A minibinder against a sigma subunit of Agrococcus RNA polymerase

A tyrosine is the landmark of this site on the RNA polymerase sigma subunit of Agrococcus. Its ring offers a surface to pack against and its hydroxyl a hydrogen bond, amid helices bearing methionines, leucines and charged side chains. The binder has 79 residues. All structures and binding effects here come from computation, not measurement.

Target sequence, possibly a single domain: MAAHWEQVVTRLVAERGAALTRYAALLCGDDEEARDLVQDALAATFGRLRNGFEVEQAEAYVRRAIANRFLDRARRRQRWQRIRPLVVPHERLDSGSTLTGAHLDMAARLERLSPRERACIVLRYYEDRSVDETAKELGIAPGSVKRYVSDAMRKLREQIATEDAGGAS

Starting binder: SEDEEEQEEIEEELEKVLVEQFGMSEEEAKEIVEKIKKIIENHDPDEAFEKAFRLFFKLPPAFYGSIDELLKLVARFLR

Here is the predicted structure of the unmutated complex.
């Protein structure tokens, strides 16, 4: 007989695992990292539930954990990058992804945004979170969310304008 | 005029992409195109682009491969 928290986690993985992985992949742009992010977030949720903390909206908690772990990894990567050159793995996004074709195009564009810009865009528009909800989930001010979204939209519009003006052959 | 002809061409292309690549009926696609026209009419170009992005980003995942095409058409509309 499984404990209540085990039933919650088992159902979450079975019913929402694919959606959580797609969400993580939009954030990080890499399927392997996305699966790692999901596993880490689930483990954190297991730890809280197992230790008696009540998590009334387990999926929301997992999604918040994914976003925050992504941002933590991105901060560490940026420090490391200042020491060593970063190779942009464009081909990883194009090969063997859990993302659909539309998500592949968007994932590549989102990679050109800062990690905070990317997290704000995904939460605001993919997850349909309000500015206040996004701010709460990321632990930043609502004004910062608005600035990150504004900067992200400008960058996305500039990318598209450049490609259109170029008349690619 | 040339501006009106270009706008009509962009509207027809938006409708085509929505029908052919997103699986919408012609009626559904026309409703989306009308929303885009209202967004463009009522907002400055940056805000219109953001609102169009939000609208398209919510489309079903199976058809997301065409979001770039939709955004390129909106960017032409905003010129």
């Amino acid at each position: 007989m499984a404990a209540h928290w085990e039933q919650v986690v088992t159902r979450l993985v079975a019913e929402r695992g694919a959606a959580l992985t797609r969400y993580a992949a939009l954030l990080c742009g890499d399927d392997e990292e996305a699966r790692d992010l999901v596993q880490d977030a689930l483990a954190a949720t297991f730890g809280r539930l197992r230790n008696g903390f009540e998590v009334e909206q387990a999926e929301a908690y997992v999604r918040r954990a994914i976003a925050n772990r992504f941002l933590d990894r991105a901060r560490r990567r940026q420090r490391w990058q200042r020491i060593r050159p970063l190779v942009v793995p464009h081909e990883r996004l194009d090969s063997g992804s859990t993302l659909t074709g539309a998500h592949l195009d968007m994932a590549a564009r989102l990679e050109r945004l800062s990690p905070r810009e990317r997290a704000c865009i995904v939460l605001r528009y993919y997850e349909d979170r309000s500015v206040d909800e996004t701010a709460k989930e990321l632990g930043i001010a609502p004004g910062s969310v608005k600035r990150y979204v504004s900067d992200a939209m400008r960058k996305l519009r500039e990318q598209i304008a450049t490609e259109d003006a170029g008349g690619a052959s | 005029s040339e501006d009106e002809e270009e706008q009509e061409e962009i509207e027809e292309e938006l409708e085509k992409v929505l029908v052919e690549q997103f699986g919408m009926s012609e009626e559904e696609a026309k409703e989306i195109v009308e929303k885009i026209k209202k967004i463009i009419e009522n907002h400055d170009p940056d805000e219109a682009f953001e609102k169009a992005f939000r609208l398209f980003f919510k489309l079903p995942p199976a058809f997301y491969g065409s979001i770039d095409e939709l955004l390129k058409l909106v960017a032409r509309f905003l010129r």

The binder's third helix lays Phe49, Phe53 and Phe57 across the target around that tyrosine, Tyr125, while its fourth helix meets target Met106, Arg109 and Ile160. Each trial alters the best design so far, called the parent.

For the E50Y+G65M variant, we'd expect binding far weaker than the parent's. Binder Glu50, in the third helix, hydrogen-bonds to target Tyr125 and rests against Met153; Gly65, in a loop, only grazes the target. The variant has no reliable bound structure. A lost hydrogen bond or a crowded loop could be responsible.

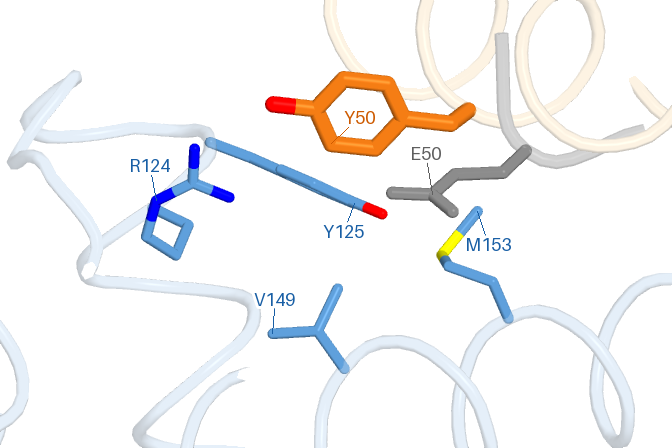
E50Y near target Tyr125 and Met153, with the old side chain gray, the new orange and target residues blue. Each close-up shows one of several predicted models, with close polar atoms joined by dashes; the description keeps to bonds found in a majority of the models.

Calculations indicate that F49Y+F53L strongly disfavors complex formation. In the parent, these phenylalanines cover a nonpolar patch that includes target Ile121, Met153, Leu156 and Ile160. Tyrosine brings a hydroxyl that is costly to bury and leucine fills less space, so either might explain why no convincing complex emerges.

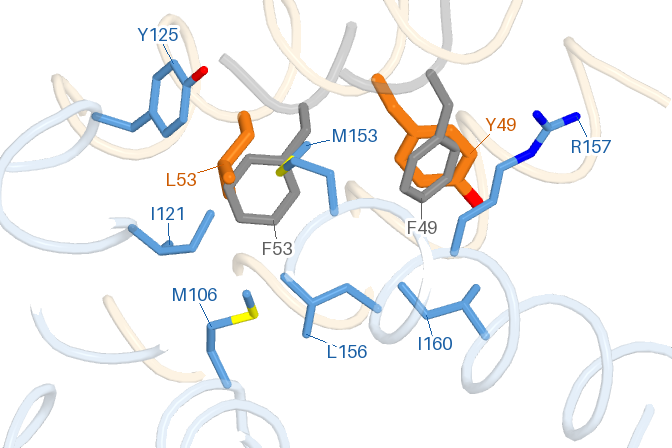
F49Y and F53L with target Ile121, Tyr125, Met153, Leu156 and Ile160.

Relative to the parent, F63L leaves the predicted association about the same. Binder Phe63, at the end of the third helix, just brushes target Ala102, and leucine makes no lasting contact. There is apparently little to lose, and the parent stays.

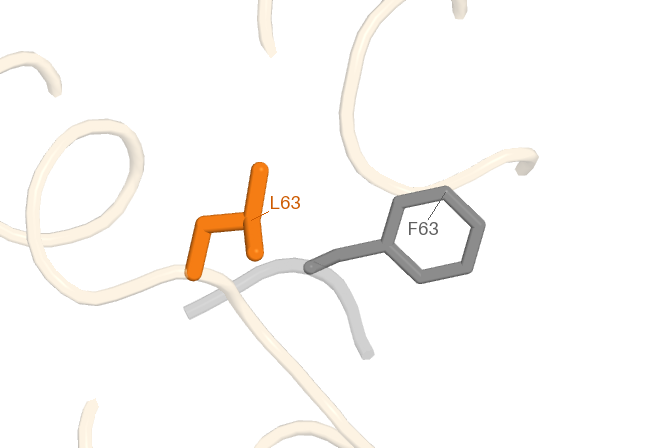
F63L, with the old binder overlaid on the new pose and no target residue near enough to draw.

The likely reading of R54Y is no real difference in predicted affinity. Binder Arg54 lies against target Tyr125, close to the like charge of Arg124. Tyrosine keeps the packing, removes the charge and hydrogen-bonds to target Asp128, while binder Leu71 shifts from Ile160 to Met106. These differences bring no net benefit, and arginine is retained.

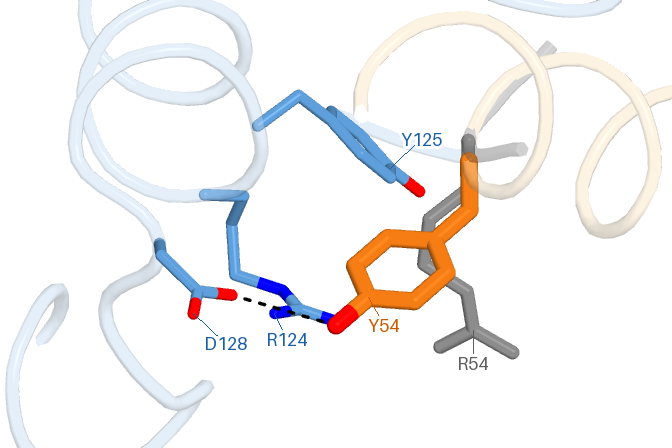
R54Y beside target Arg124, Tyr125 and Asp128.

The P61F+L71E variant is predicted to bind far less strongly than the parent. Binder Pro61 is marginal to the interface, but Leu71, in the fourth helix, leans on target Ile160. A carboxylate against that hydrocarbon surface is a plausible reason for the failure to dock reliably, though the new phenylalanine may contribute.

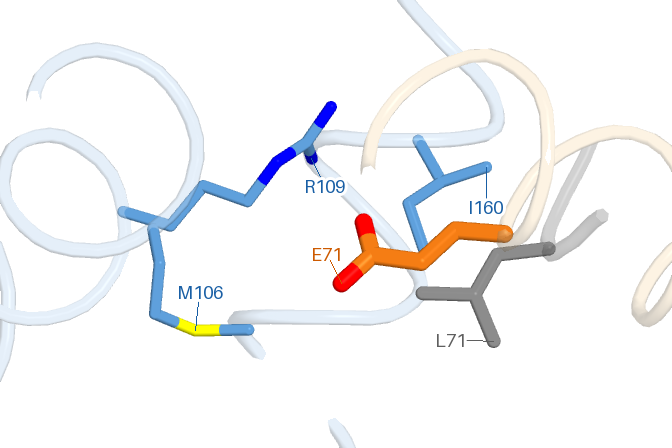
L71E near target Met106, Arg109 and Ile160.

With L71Y+K72Y, we'd again expect much weaker binding. Both original binder residues touch target Ile160, with Lys72 near the like charge of Arg109. Removing that repulsion might seem useful, but no dependable complex is found. Two rigid rings may fit poorly where aliphatic chains sat.

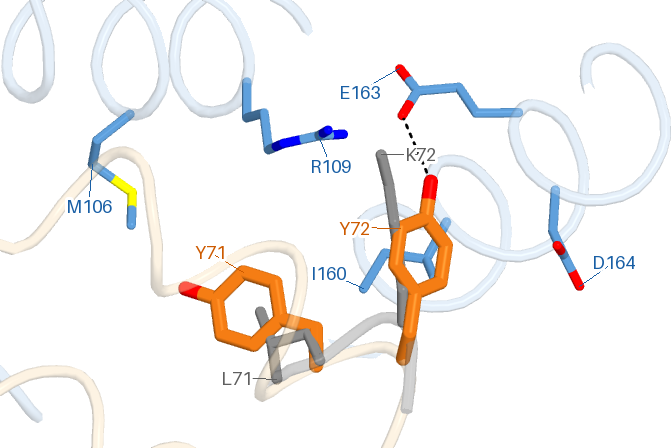
L71Y and K72Y facing target Met106, Arg109, Ile160 and Asp164.

Calculations indicate that P61K favors complex formation, and it enters the parent. Proline scarcely reaches target Ala102 and lysine has no persistent partner, so direct contacts do not explain the gain. Elsewhere, binder Phe63 settles on target Tyr126, and Leu71 moves from Ile160 to Met106. Removing proline's backbone constraint may let this part of the third helix adjust.

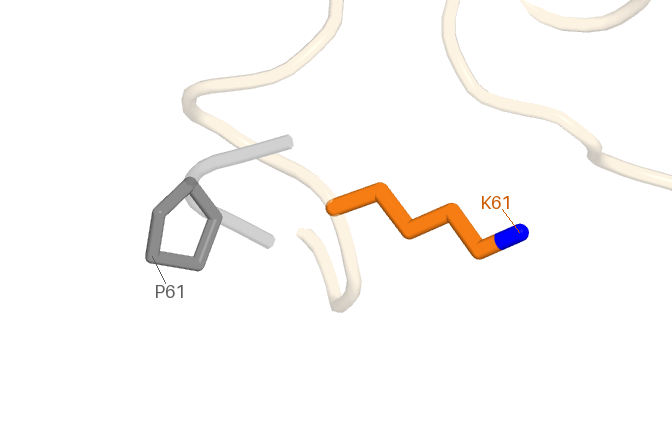
P61K, with the old binder superimposed on the new pose and no target residue within drawing range.

Relative to this parent, I67A weakens the modelled association. Binder Ile67, in the fourth helix, presses on target Met106, which alanine hardly reaches. Binder Phe63 also leaves Tyr126 for Arg22, and Phe49 loses Met153. The smaller side chain seems to leave nonpolar surface uncovered.

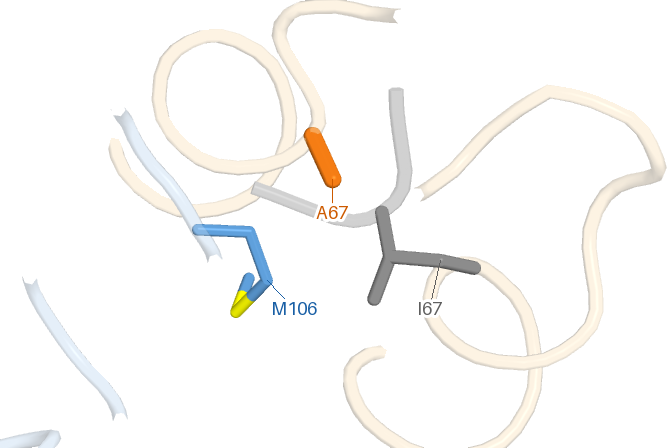
I67A opposite target Met106.

S66I probably means a large loss in predicted affinity. Binder Ser66, in the loop before the fourth helix, lightly touches target Asp105, and with isoleucine no credible complex forms. So slight a contact explains little. A branched, nonpolar side chain may disturb the turn or sit badly beside the carboxylate.

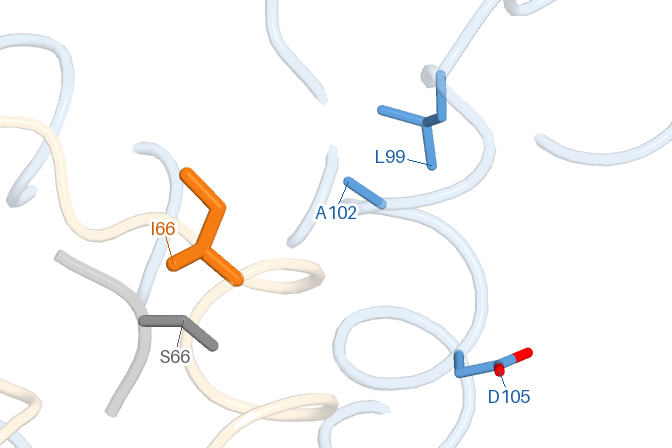
S66I near target Leu99, Ala102 and Asp105.

The P60L+D68S variant is computed to bind less strongly than the parent. In the third helix, Pro60 has no stable partner, whereas leucine reaches target Ala102, His103, Met106 and Tyr126. In the fourth, serine hydrogen-bonds to target Asp105 but gives up the salt bridge from Asp68 to Arg109. That sacrifice, along with packing lost by binder Phe49, Phe63 and Leu71, may outweigh the new contacts.

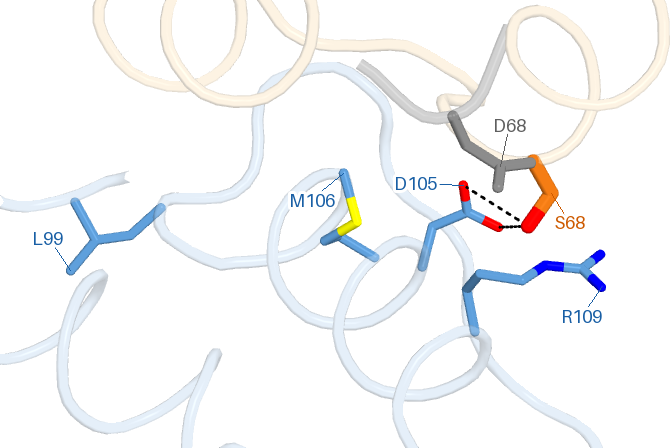
D68S with target Asp105, Met106 and Arg109.

For D46W+F53I, we'd expect binding well below the parent's. Binder Asp46 pairs with target Arg157, and Phe53 covers Ile121, Tyr125, Met153 and Leu156. The variant removes both the charge and the phenyl ring and has no trustworthy pose. Phe53 has now been shrunk twice with the same result, though never alone.

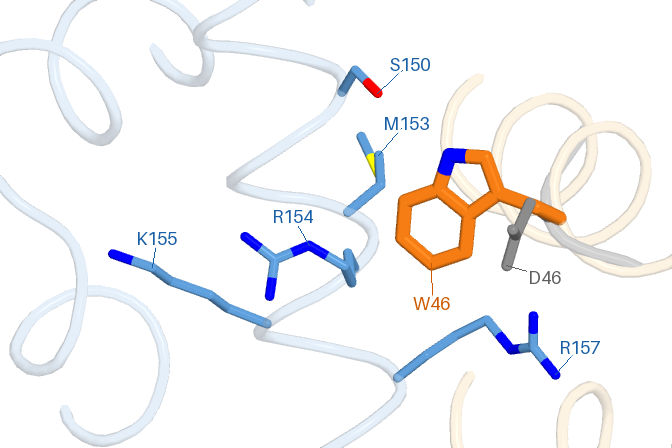
D46W near target Met153, Arg154 and Arg157, with the variant laid onto the earlier design's pose.

Calculations indicate that P60L+I67A favors complex formation, and both changes are carried forward. Binder Leu60 nestles among target Leu26, Ala102, His103, Met106 and Tyr126, while Ala67 again loses most contact with Met106. Binder Phe57 picks up Met106, and Lys61 replaces Phe63 against Tyr126, hydrogen-bonding to its backbone. Since I67A alone was unfavorable in the same parent, the gain points to leucine, which perhaps covers what alanine exposes. This also casts suspicion on D68S in the earlier pairing.

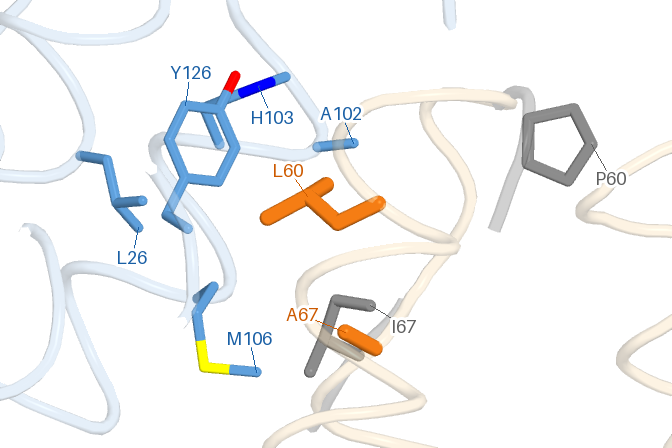
P60L and I67A with target Leu26, Ala102, His103, Met106 and Tyr126, the old binder overlaid on the new pose.

Relative to the new parent, F57E+R79K greatly weakens the predicted association. Binder Phe57 occupies a pocket of target Leu26, Met106, Ile121, Val122, Tyr125 and Tyr126, while the terminal Arg79 pairs with Asp164. No well-defined complex remains. Burying glutamate in that pocket seems a likelier cause than exchanging one positive charge for another.

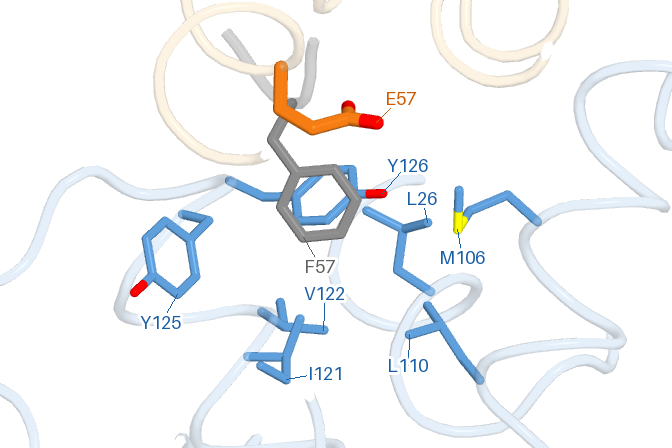
F57E amid target Leu26, Met106, Ile121, Val122, Tyr125 and Tyr126.

P45Y+R79K probably brings a loss in predicted affinity. At the start of the third helix, tyrosine lies against target Arg157, which proline only skimmed, and Lys79 preserves the salt bridge to Asp164. Farther off, binder Phe53 loses Ile121 and Asp68 packs less against Arg109. The added peripheral contact may come at the expense of the central fit.

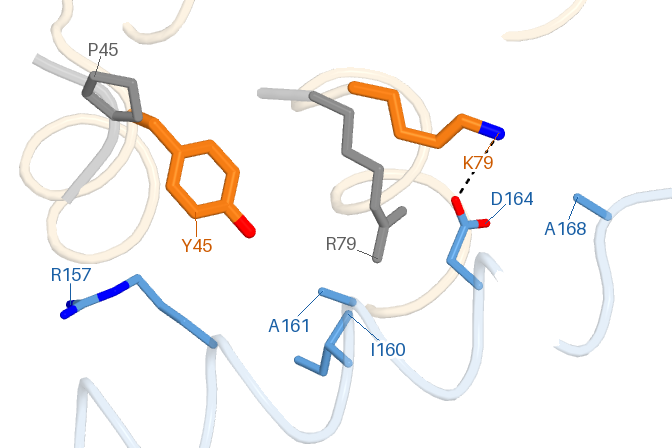
P45Y and R79K near target Arg157, Ile160 and Asp164.

The F49Y+F57L variant is expected to bind far less strongly than the parent. Binder Phe49 covers target Met153, Leu156, Arg157 and Ile160, and Phe57 fills its pocket. Both replacements are conservative, yet the model cannot place the variant with confidence. An unwelcome hydroxyl, an underfilled pocket or both could account for this.

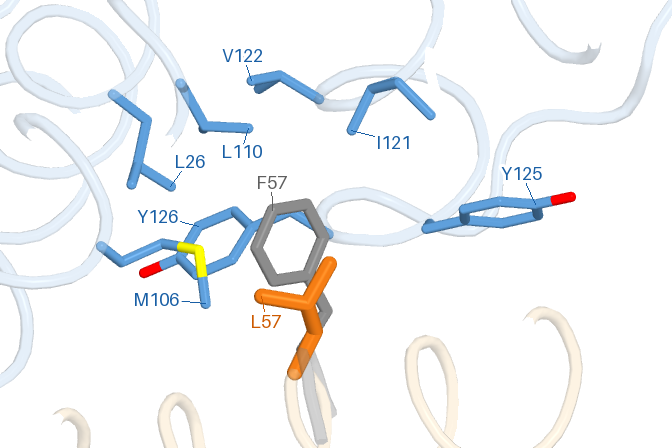
F57L surrounded by target Leu26, Met106, Val122, Tyr125 and Tyr126.

For Y64N+A75V, we'd expect binding much stronger than the parent's, and both changes are kept. In the binder's loop, Tyr64 hydrogen-bonds to target Arg22 and rests on His103; the smaller asparagine instead hydrogen-bonds to His103. In the fourth helix, valine extends alanine's contact with target Ile160 to Ala161, and binder Lys72 also packs against Ile160. A better-fitting loop and fuller nonpolar coverage are both plausible causes, and the trial does not separate them.

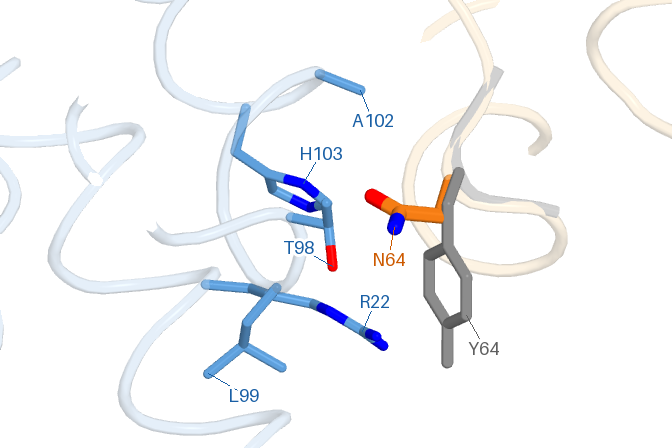
Y64N near target Arg22, Ala102 and His103.

This variant is the best overall. It carries P60L+P61K+Y64N+I67A+A75V and is predicted to bind far better than the starting design, with a confidently modelled interface.

Final binder: SEDEEEQEEIEEELEKVLVEQFGMSEEEAKEIVEKIKKIIENHDPDEAFEKAFRLFFKLLKAFNGSADELLKLVVRFLR

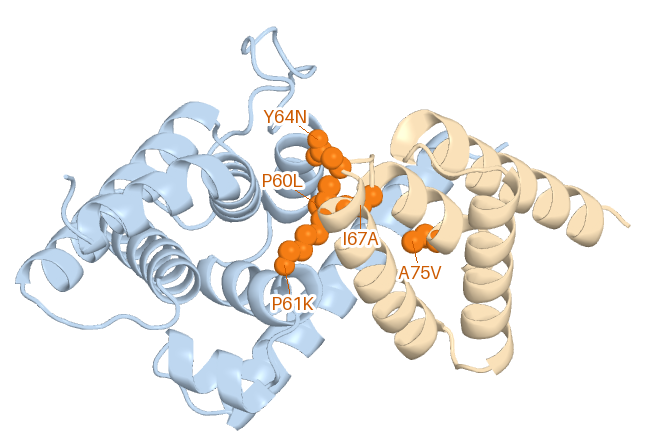
The final complex, with the target pale blue, the binder pale orange and side chains that differ from the start as orange spheres.

The predictions favor a binder whose phenylalanines at 49, 53 and 57 cover the nonpolar surface around target Tyr125, with Leu60 extending that cover over Met106 and Tyr126. Aliphatic side chains suit binder positions 71 and 75, facing target Met106 and Ile160. Polar partners line the rim: binder Asp46 with target Arg157, Glu50 with Tyr125, Lys61 with Tyr126 and Glu127, Asn64 with His103, and Asp68 with Arg109. Position 54 accepts arginine or tyrosine.

The models argue against isoleucine at binder position 66, and against shrinking Ile67 without Leu60 present. On the less certain evidence of paired changes, they also disfavor replacing the central phenylalanines, putting charge on the nonpolar surface, crowding positions 71 and 72 with rings, and giving up the acidic side chains at 46, 50 and 68.